# Fitting a nanobody to the surface of RelE

How can a binder grip a surface where charged, polar and oily side chains lie side by side? Covering hydrocarbon is generally favorable, but a polar group that loses its water needs a new partner. This is the problem posed by a patch of helices and strands on the addiction module toxin RelE, from an unclassified Quinella.

Target sequence: MQIIPTKKFNDDVEFYIRKKKFLKIHADIKTVTDELEKGNFVGDRLEGLDLPENTAAYKVLVANSSANVGKSHGFRLIYYLAIADEIYLLAIYSKKDDIRVVSDKRIEQLIEILLRPEEE

Starting nanobody: QVQLQESGGGLVQAGGSLRLSCAASGSTGTIFIMGWYRQAPGKEREFVAGINWLDITKYADSVKGRFTISRDNDTVYLQMNSLKPEDTAVYYCAATTDGGNTFGGELDYWGQGTQVTVSS

Computed backbone of the complex, before any changes:
């Protein structure tokens, strides 16, 4: 499995490190990426998204160790399982940050950007 | 903005080992990828190894199993074992603060390079 953090995902993580001082977020994310590297698609498959066949999007609950809270009150990590064993990390947000919650429509938009052919 | 200082190059016999270091300074943003490239005389510069801020690594096929990249904050190391004469090159440290860049791509910041010479 090849894990690819997207620009949106990297921007989200930088926000939490710089603005919220969640300095342990790397270790929290690693609990997920370790499973994905083994081919274990942790979390809940998101239903009702308009996605290409044989692909899927997932939401996984992640502890927020910096805030000393478990998975139910921690982060939500959104990833996309693409064709050819590629896994795109799309977004991460804390449940307590209403403005940063990622909607299903936003998830579809993030995936559309990944799938858009480059113009020549 | 970002300044990269390589060290650790030198002359070594085939089968020997060297450890390269690259310290980054002056960054106002997150360094998303740091890595090593090399250029032998008369050849194009090629990717050797990279590590991102999630400690996900990538290696060129020619160095897999012999070279190991690691990171401590904004300093990266390249442990080079079982060195061969074909590893002779100038080794460049590179980094990016652009969250959209990928391993092996053209990164934003480059060091001056350090010579590695492997004798028979």
């Amino acid at each position: 499995m090849q894990i690819i953090p997207t620009k949106k995902f990297n921007d989200d993580v930088e926000f939490y490190i710089r603005k919220k001082k969640f300095l342990k977020i790397h270790a929290d994310i690693k609990t997920v990426t370790d499973e994905l590297e083994k081919g274990n698609f942790v979390g809940d498959r998101l239903e009702g998204l308009d996605l290409p066949e044989n692909t899927a999007a997932y939401k996984v609950l992640v502890a927020n160790s910096s805030a000393n809270v478990g998975k139910s009150h921690g982060f939500r990590l959104i990833y996309y399982l693409a064709i050819a064993d590629e896994i795109y990390l799309l977004a991460i947000y804390s449940k307590k940050d209403d403005i940063r919650v990622v909607s299903d429509k936003r998830i579809e938009q993030l995936i559309e950007i990944l799938l858009r052919p480059e113009e020549e | 903005q970002v300044q990269l200082q390589e060290s650790g190059g030198g002359l070594v016999q085939a089968g020997g080992s060297l450890r390269l270091s690259c310290a980054a300074s002056g960054s106002t943003g997150t360094i998303f990828i740091m890595g090593w490239y090399r250029q032998a005389p008369g050849k194009e510069r090629e990717f050797v190894a990279g590590i991102n801020w999630l400690d996900i690594t990538k290696y060129a096929d020619s160095v897999k199993g012999r070279f190991t990249i690691s990171r401590d904050n904004d300093t990266v190391y390249l442990q080079m074992n079982s060195l061969k004469p074909e590893d002779t090159a100038v080794y460049y440290c590179a980094a990016t603060t652009d969250g959209g860049n990928t391993f092996g791509g053209e990164l934003d910041y480059w060091g001056q390079g350090t010579q590695v010479t492997v004798s028979s």

Numbering is sequential along each chain, not by an antibody scheme. Every structure and every effect on binding here comes from a computational model, not from measurement.

Initially, the binder's CDR1 sets Thr30 against target Glu14 and Phe32 against Asn10. In CDR2, Trp53 meets target Asn10 and Val13, Leu54 meets Pro5, His26 and Ile29, and Ile56 meets Ile3. Gly99 in CDR3 also reaches target Asn10. Each step makes replacements in the running best.

## 1. Thr28Asp + Gly99Thr

Thr28 in CDR1 grazes target Arg18, and Gly99 hydrogen-bonds through its backbone to Asn10. What do an acid and a hydroxyl bring?

Prediction: The pair is neutral, and the starting design stays. Asp28 makes a backbone hydrogen bond to target Arg18, and Thr99 adds bonds to Lys7 and Asp11. These may only repay the cost of displacing water.

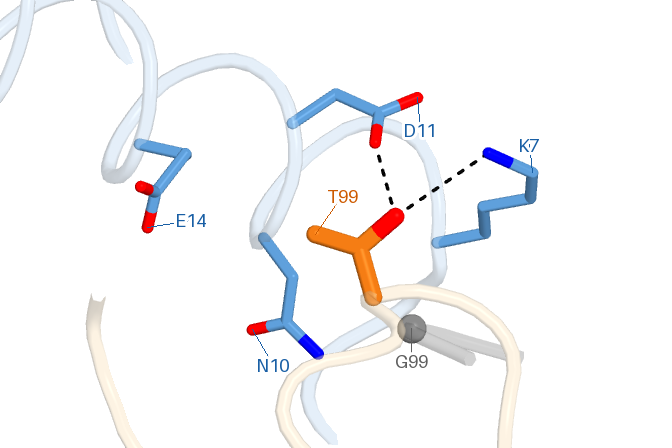
Gly99Thr, with the old residue gray, the new orange, and target Lys7, Asn10, Asp11 and Glu14 blue. Here and below, any dashes link polar atoms that lie close in one sampled model; the text follows the consensus of the predictions, so the two can differ.

## 2. Leu54Val + Asp55Gly

Leu54 rests on target Pro5, His26 and Ile29, while Asp55 brushes His26. What happens when both shrink?

Prediction: The variant ranks far lower, with no reliable placement on the target. Shorter reach or a looser CDR2 could be responsible, but the replacements cannot be judged separately.

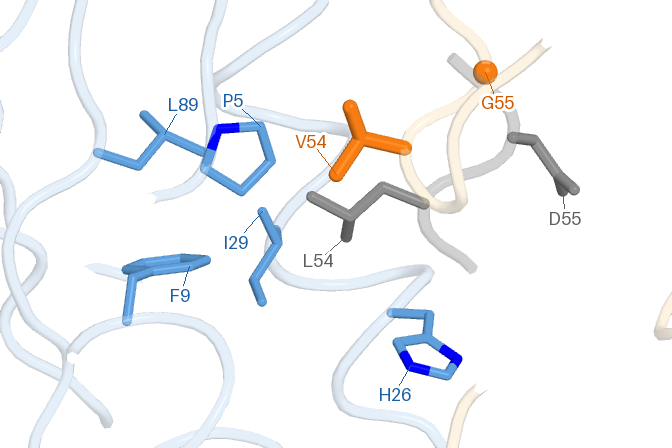
Leu54Val + Asp55Gly near target Pro5, His26 and Ile29.

## 3. Thr28Tyr + Gly99Ser

Thr28 still skims target Arg18, and Gly99 offers Asn10 only its backbone. How do tyrosine and serine compare?

Prediction: They are expected to enhance affinity greatly, giving a new running best. Ser99 keeps the backbone bond and adds hydrogen bonds to target Lys7 and Asp11, while Tyr28 finds no lasting partner. Binder Thr30 gains a bond to Arg18 and Trp53 reaches Glu14 and Ile17, though Leu54 leaves Ile29. Serine's bonds plausibly help, yet threonine made similar ones, so its smaller size or the residue at 28 may also matter.

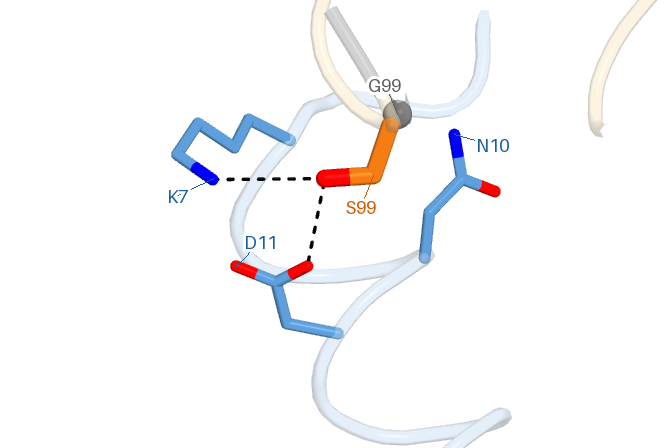
Gly99Ser beside target Lys7, Asn10 and Asp11.

## 4. Trp53Tyr

Trp53 hydrogen-bonds to target Asn10 and, by its backbone, His26, and spreads over Val13, Glu14 and Ile17. How does a smaller ring fare?

Prediction: Tyrosine ranks higher and is carried forward. It retains the Asn10 bond and the packing on Asn10 and Val13. Binder Phe32 now meets Glu14, Ser99 presses against Asn10, and Leu54 trades Pro5 and Phe9 for Ile29. The smaller ring may let its neighbors settle better.

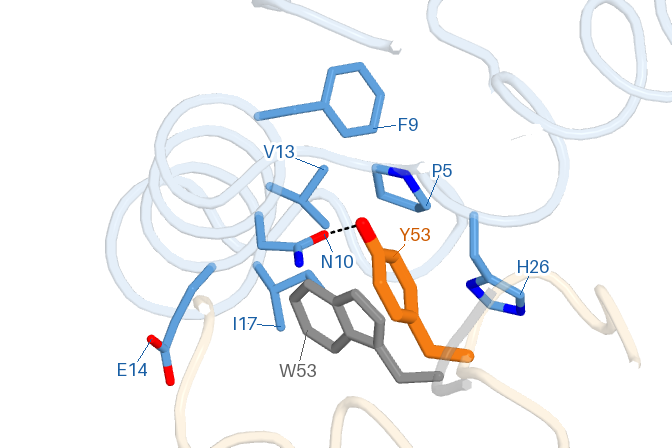
Trp53Tyr with target Asn10, Val13, Glu14, Ile17 and His26.

## 5. Gly29Pro + Met34Thr

In CDR1, Gly29 just reaches target Glu14, and Met34 has no persistent target contact. Does changing them matter?

Prediction: The pair is tolerated but brings no gain and is not kept. Pro29 grazes target Glu14 and Arg18, Thr34 stays uninvolved, and binder Phe32 loses Glu14. Little new surface appears to be covered.

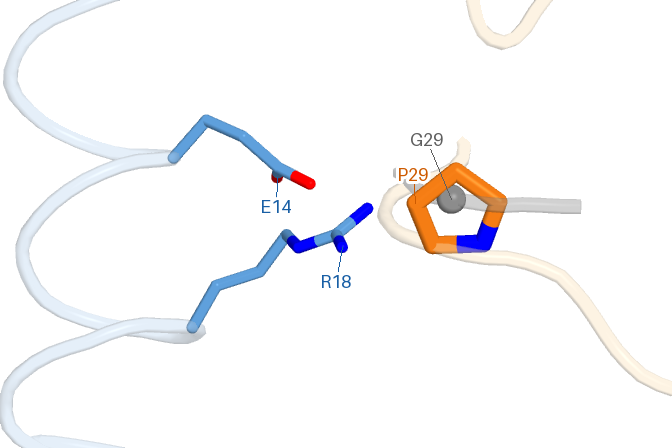
Gly29Pro near target Glu14 and Arg18.

## 6. Phe32His

Phe32 lies against target Asn10 and Glu14. Does a polar ring suit these polar neighbors?

Prediction: Histidine is strongly deleterious in the model, so Phe32 stays. His32 still meets Asn10 and even hydrogen-bonds to Glu14, while CDR2 contacts rearrange around target Pro5 and His26. Burying the more polar ring may cost more than the bond returns.

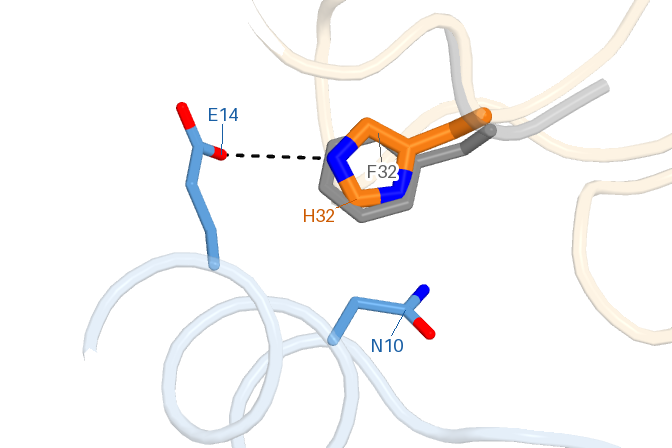
Phe32His beside target Asn10 and Glu14.

## 7. Asn52Tyr

Asn52 in CDR2 makes glancing contact with target Pro5. What does an aromatic ring do here?

Prediction: It ranks lower and is dropped. Tyr52 packs against Pro5, as binder Leu54 and Ile56 now do, but Ser99 loses its packing on target Asn10. Added bulk in one loop may unsettle another.

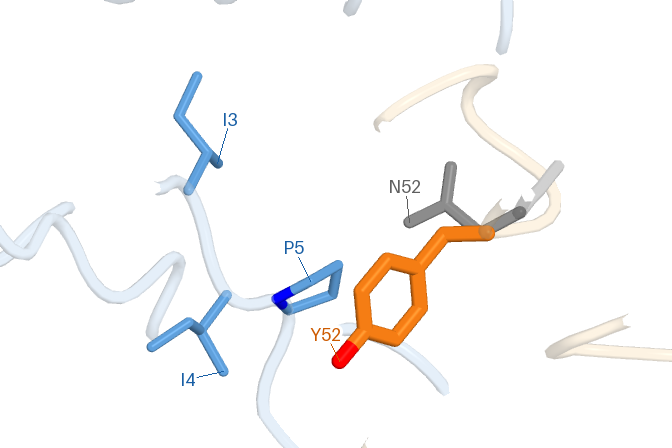
Asn52Tyr near target Ile3, Ile4 and Pro5.

## 8. Phe32Arg + Ile56Leu

Phe32 covers target Asn10 and Glu14, and Ile56 sits on Ile3 in a strand. What follows from adding a charge and moving a branch?

Prediction: By the model, this variant is much less likely to bind, and it is discarded. No convincing complex emerges. Losing the phenyl ring would fit step 6, although leucine may contribute.

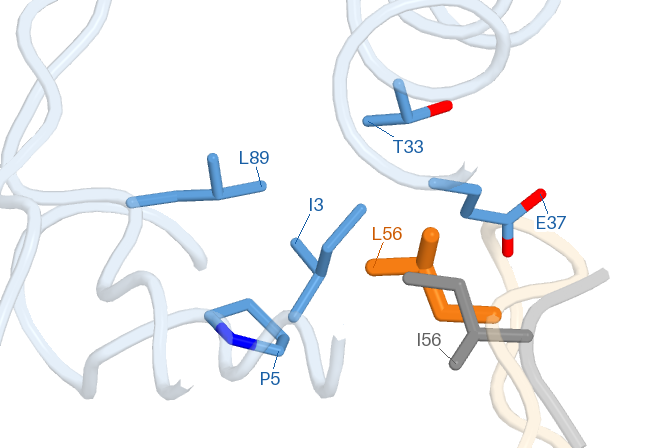
Ile56Leu with target Ile3, Pro5, Thr33, Glu37 and Leu89.

## 9. Thr30Asn + Asn52Ile

Thr30 now only skims target Glu14, as Asn52 does Pro5. How freely can such lightly engaged positions vary?

Prediction: This pair is severely damaging to modelled binding and is not kept. Its placement is too uncertain for contacts to explain why. Both variants lacking Asn52 rank lower, so that residue perhaps supports the shape of CDR2.

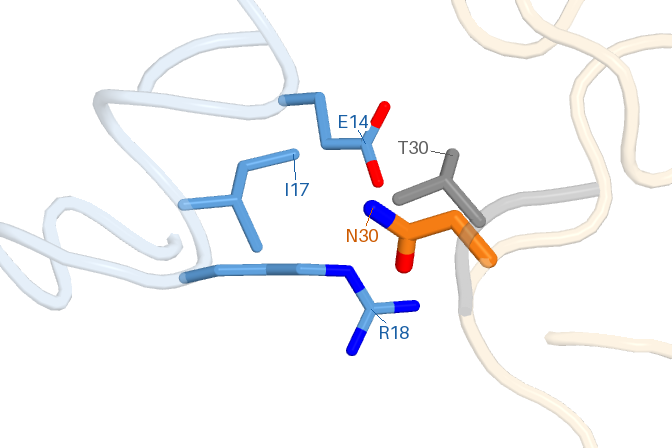
Thr30Asn near target Glu14, Ile17 and Arg18.

## 10. Tyr53Lys

Tyr53 hydrogen-bonds to target Asn10 and leans on Asn10 and Val13. Can lysine, also a hydrogen-bond donor, do the same work?

Prediction: Lysine is expected to reduce affinity sharply, so tyrosine remains. The model finds no dependable arrangement. A flexible, charged chain probably cannot supply a ring's broad packing face.

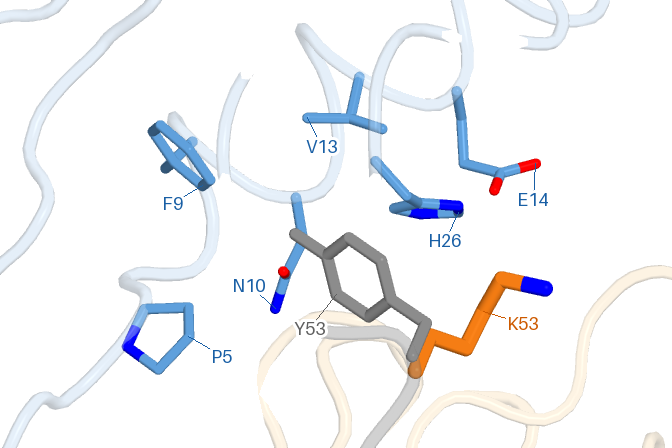
Tyr53Lys with target Asn10, Val13, Glu14 and His26.

## 11. Leu54Thr + Ser99Trp

Leu54 touches target His26 and Ile29, while Ser99 bonds to Lys7, Asn10 and Asp11. What if the first turns polar and the second aromatic?

Prediction: The variant ranks far lower and is set aside, without a trustworthy geometry. Tryptophan may crowd the target helix, and threonine may suit the oily Ile29 poorly.

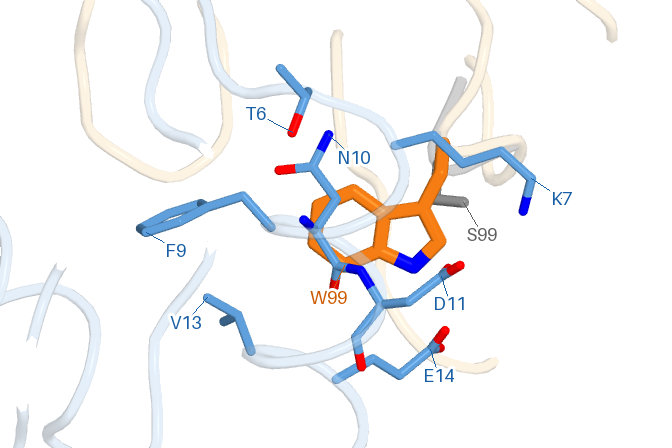
Ser99Trp, laid onto the earlier design's pose, near target Lys7, Asn10 and Asp11.

## 12. Tyr53Asn + Ser99His

Tyr53 and Ser99 both hydrogen-bond to target Asn10 and pack against it. Can other polar side chains take their places?

Prediction: Binding becomes much less likely, by the model, and the running best stands. With no well-defined complex, one can only infer that asparagine covers too little or histidine takes too much room.

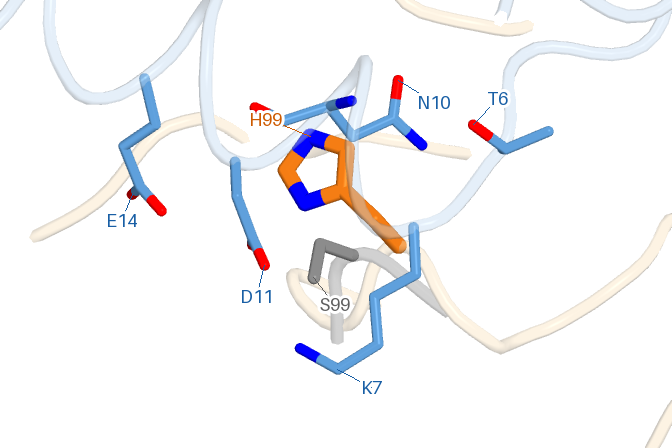
Ser99His, laid onto the earlier design's pose, near target Lys7, Asn10 and Asp11.

## 13. Tyr53Phe + Ser99Gly

Tyr53 bonds to target Asn10, and Ser99's side chain to Lys7 and Asp11. What happens without their hydroxyls?

Prediction: The pair ranks far lower and is rejected. The binder shifts on the target. Phe53 covers Asn10, Val13 and Ile17 without a hydrogen bond, and Gly99 keeps only its backbone bond to Asn10. One or both hydroxyls probably help hold the binder in register.

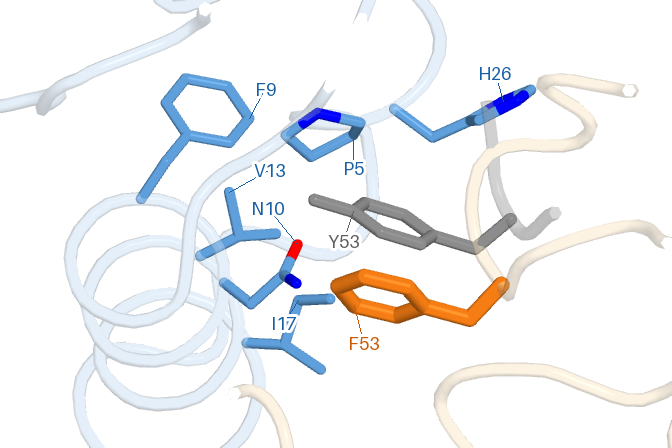
Tyr53Phe with target Asn10, Val13 and Ile17.

## 14. Thr30Tyr + Leu54Val

Thr30 brushes target Glu14, and Leu54 rests on His26 and Ile29. What if one grows while the other shrinks?

Prediction: The effect is neutral, leaving the running best unchanged. Tyr30 reaches target Ile17, and Val54 keeps leucine's partners. Valine thus seems acceptable here, which casts suspicion on Asp55Gly in step 2, although the surrounding sequence differs.

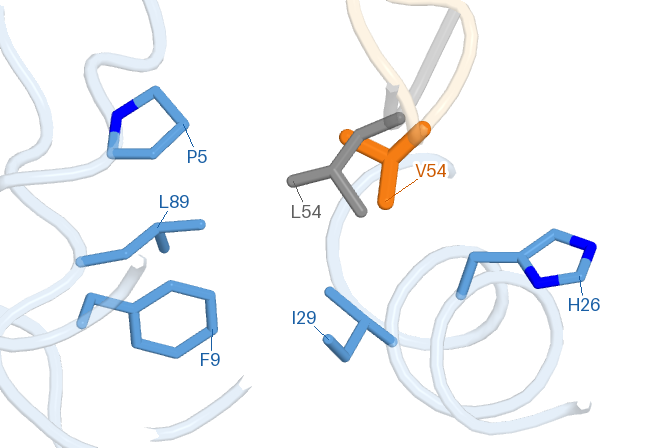
Leu54Val near target Pro5, His26 and Ile29.

## 15. Gly29Pro + Thr30Ile

Gly29 and Thr30 each make slight contact with target Glu14. How do nonpolar side chains fare beside this acid?

Prediction: The pair is advantageous in the model and becomes the running best. Pro29 and Ile30 both pack against Glu14, which binder Phe32 releases, and Ile30 also covers target Ile17. Glutamate's hydrocarbon stem and Ile17 likely form a shared oily patch. Proline brought no gain in step 5, suggesting that isoleucine or the combination matters.

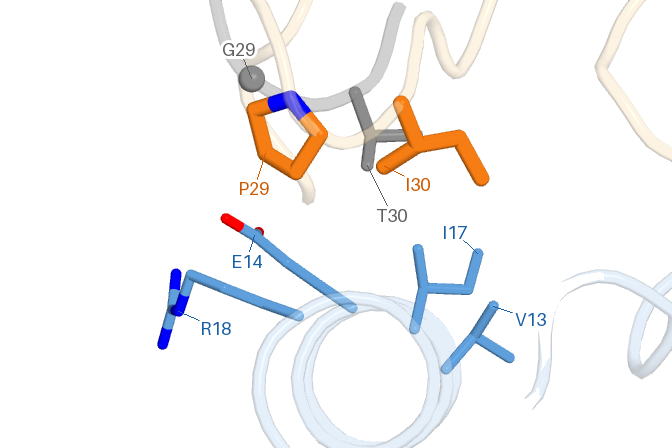
Gly29Pro + Thr30Ile with target Val13, Glu14, Ile17 and Arg18.

## 16. Pro29Gly + Ser99Gly

Pro29 lies on target Glu14, while Ser99 now engages Asn10 and Asp11. What does returning both to glycine do?

Prediction: The reversal is expected to reduce affinity and is not adopted. Gly29 has no stable contact, and Gly99 retains only the backbone bond to Asn10. Lost contacts and more flexible loops may both contribute.

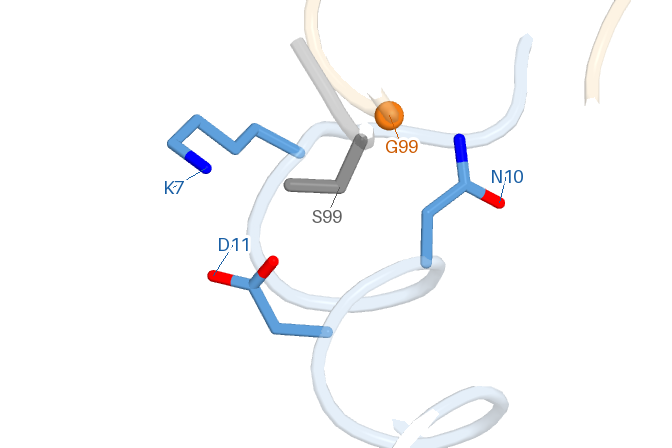
Ser99Gly beside target Lys7, Asn10 and Asp11.

## What this target wants

The best design comes from step 15 and carries Thr28Tyr + Gly29Pro + Thr30Ile + Trp53Tyr + Gly99Ser. It ranks far higher than the start, with a confidently predicted interface.

Final nanobody: QVQLQESGGGLVQAGGSLRLSCAASGSYPIIFIMGWYRQAPGKEREFVAGINYLDITKYADSVKGRFTISRDNDTVYLQMNSLKPEDTAVYYCAATTDSGNTFGGELDYWGQGTQVTVSS

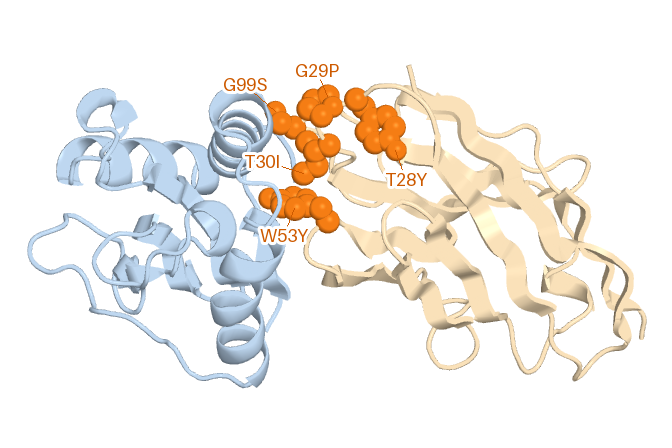
The final complex, with the target pale blue, the binder pale orange, and side chains that differ from the start as orange spheres.

The predictions favor surrounding target Asn10 with a nonpolar ring at binder position 32, a hydrogen-bonding ring at 53, preferably tyrosine, and a small hydroxyl side chain at 99 that reaches Asp11. Nonpolar packing flanks this center: binder Pro29 and Ile30 on the Glu14 and Ile17 patch, Leu54 on His26 and Ile29, and Ile56 on Ile3. Binder Asp55 adds a salt bridge to target Lys30, while Tyr28 has no clear contact role.

The predictions disfavor histidine at 32, tyrosine at 52 and lysine at 53. Less certainly, because the evidence comes from paired replacements, they also argue against arginine at 32, glycine at 55, large rings at 99, and stripping the hydroxyls from 53 and 99.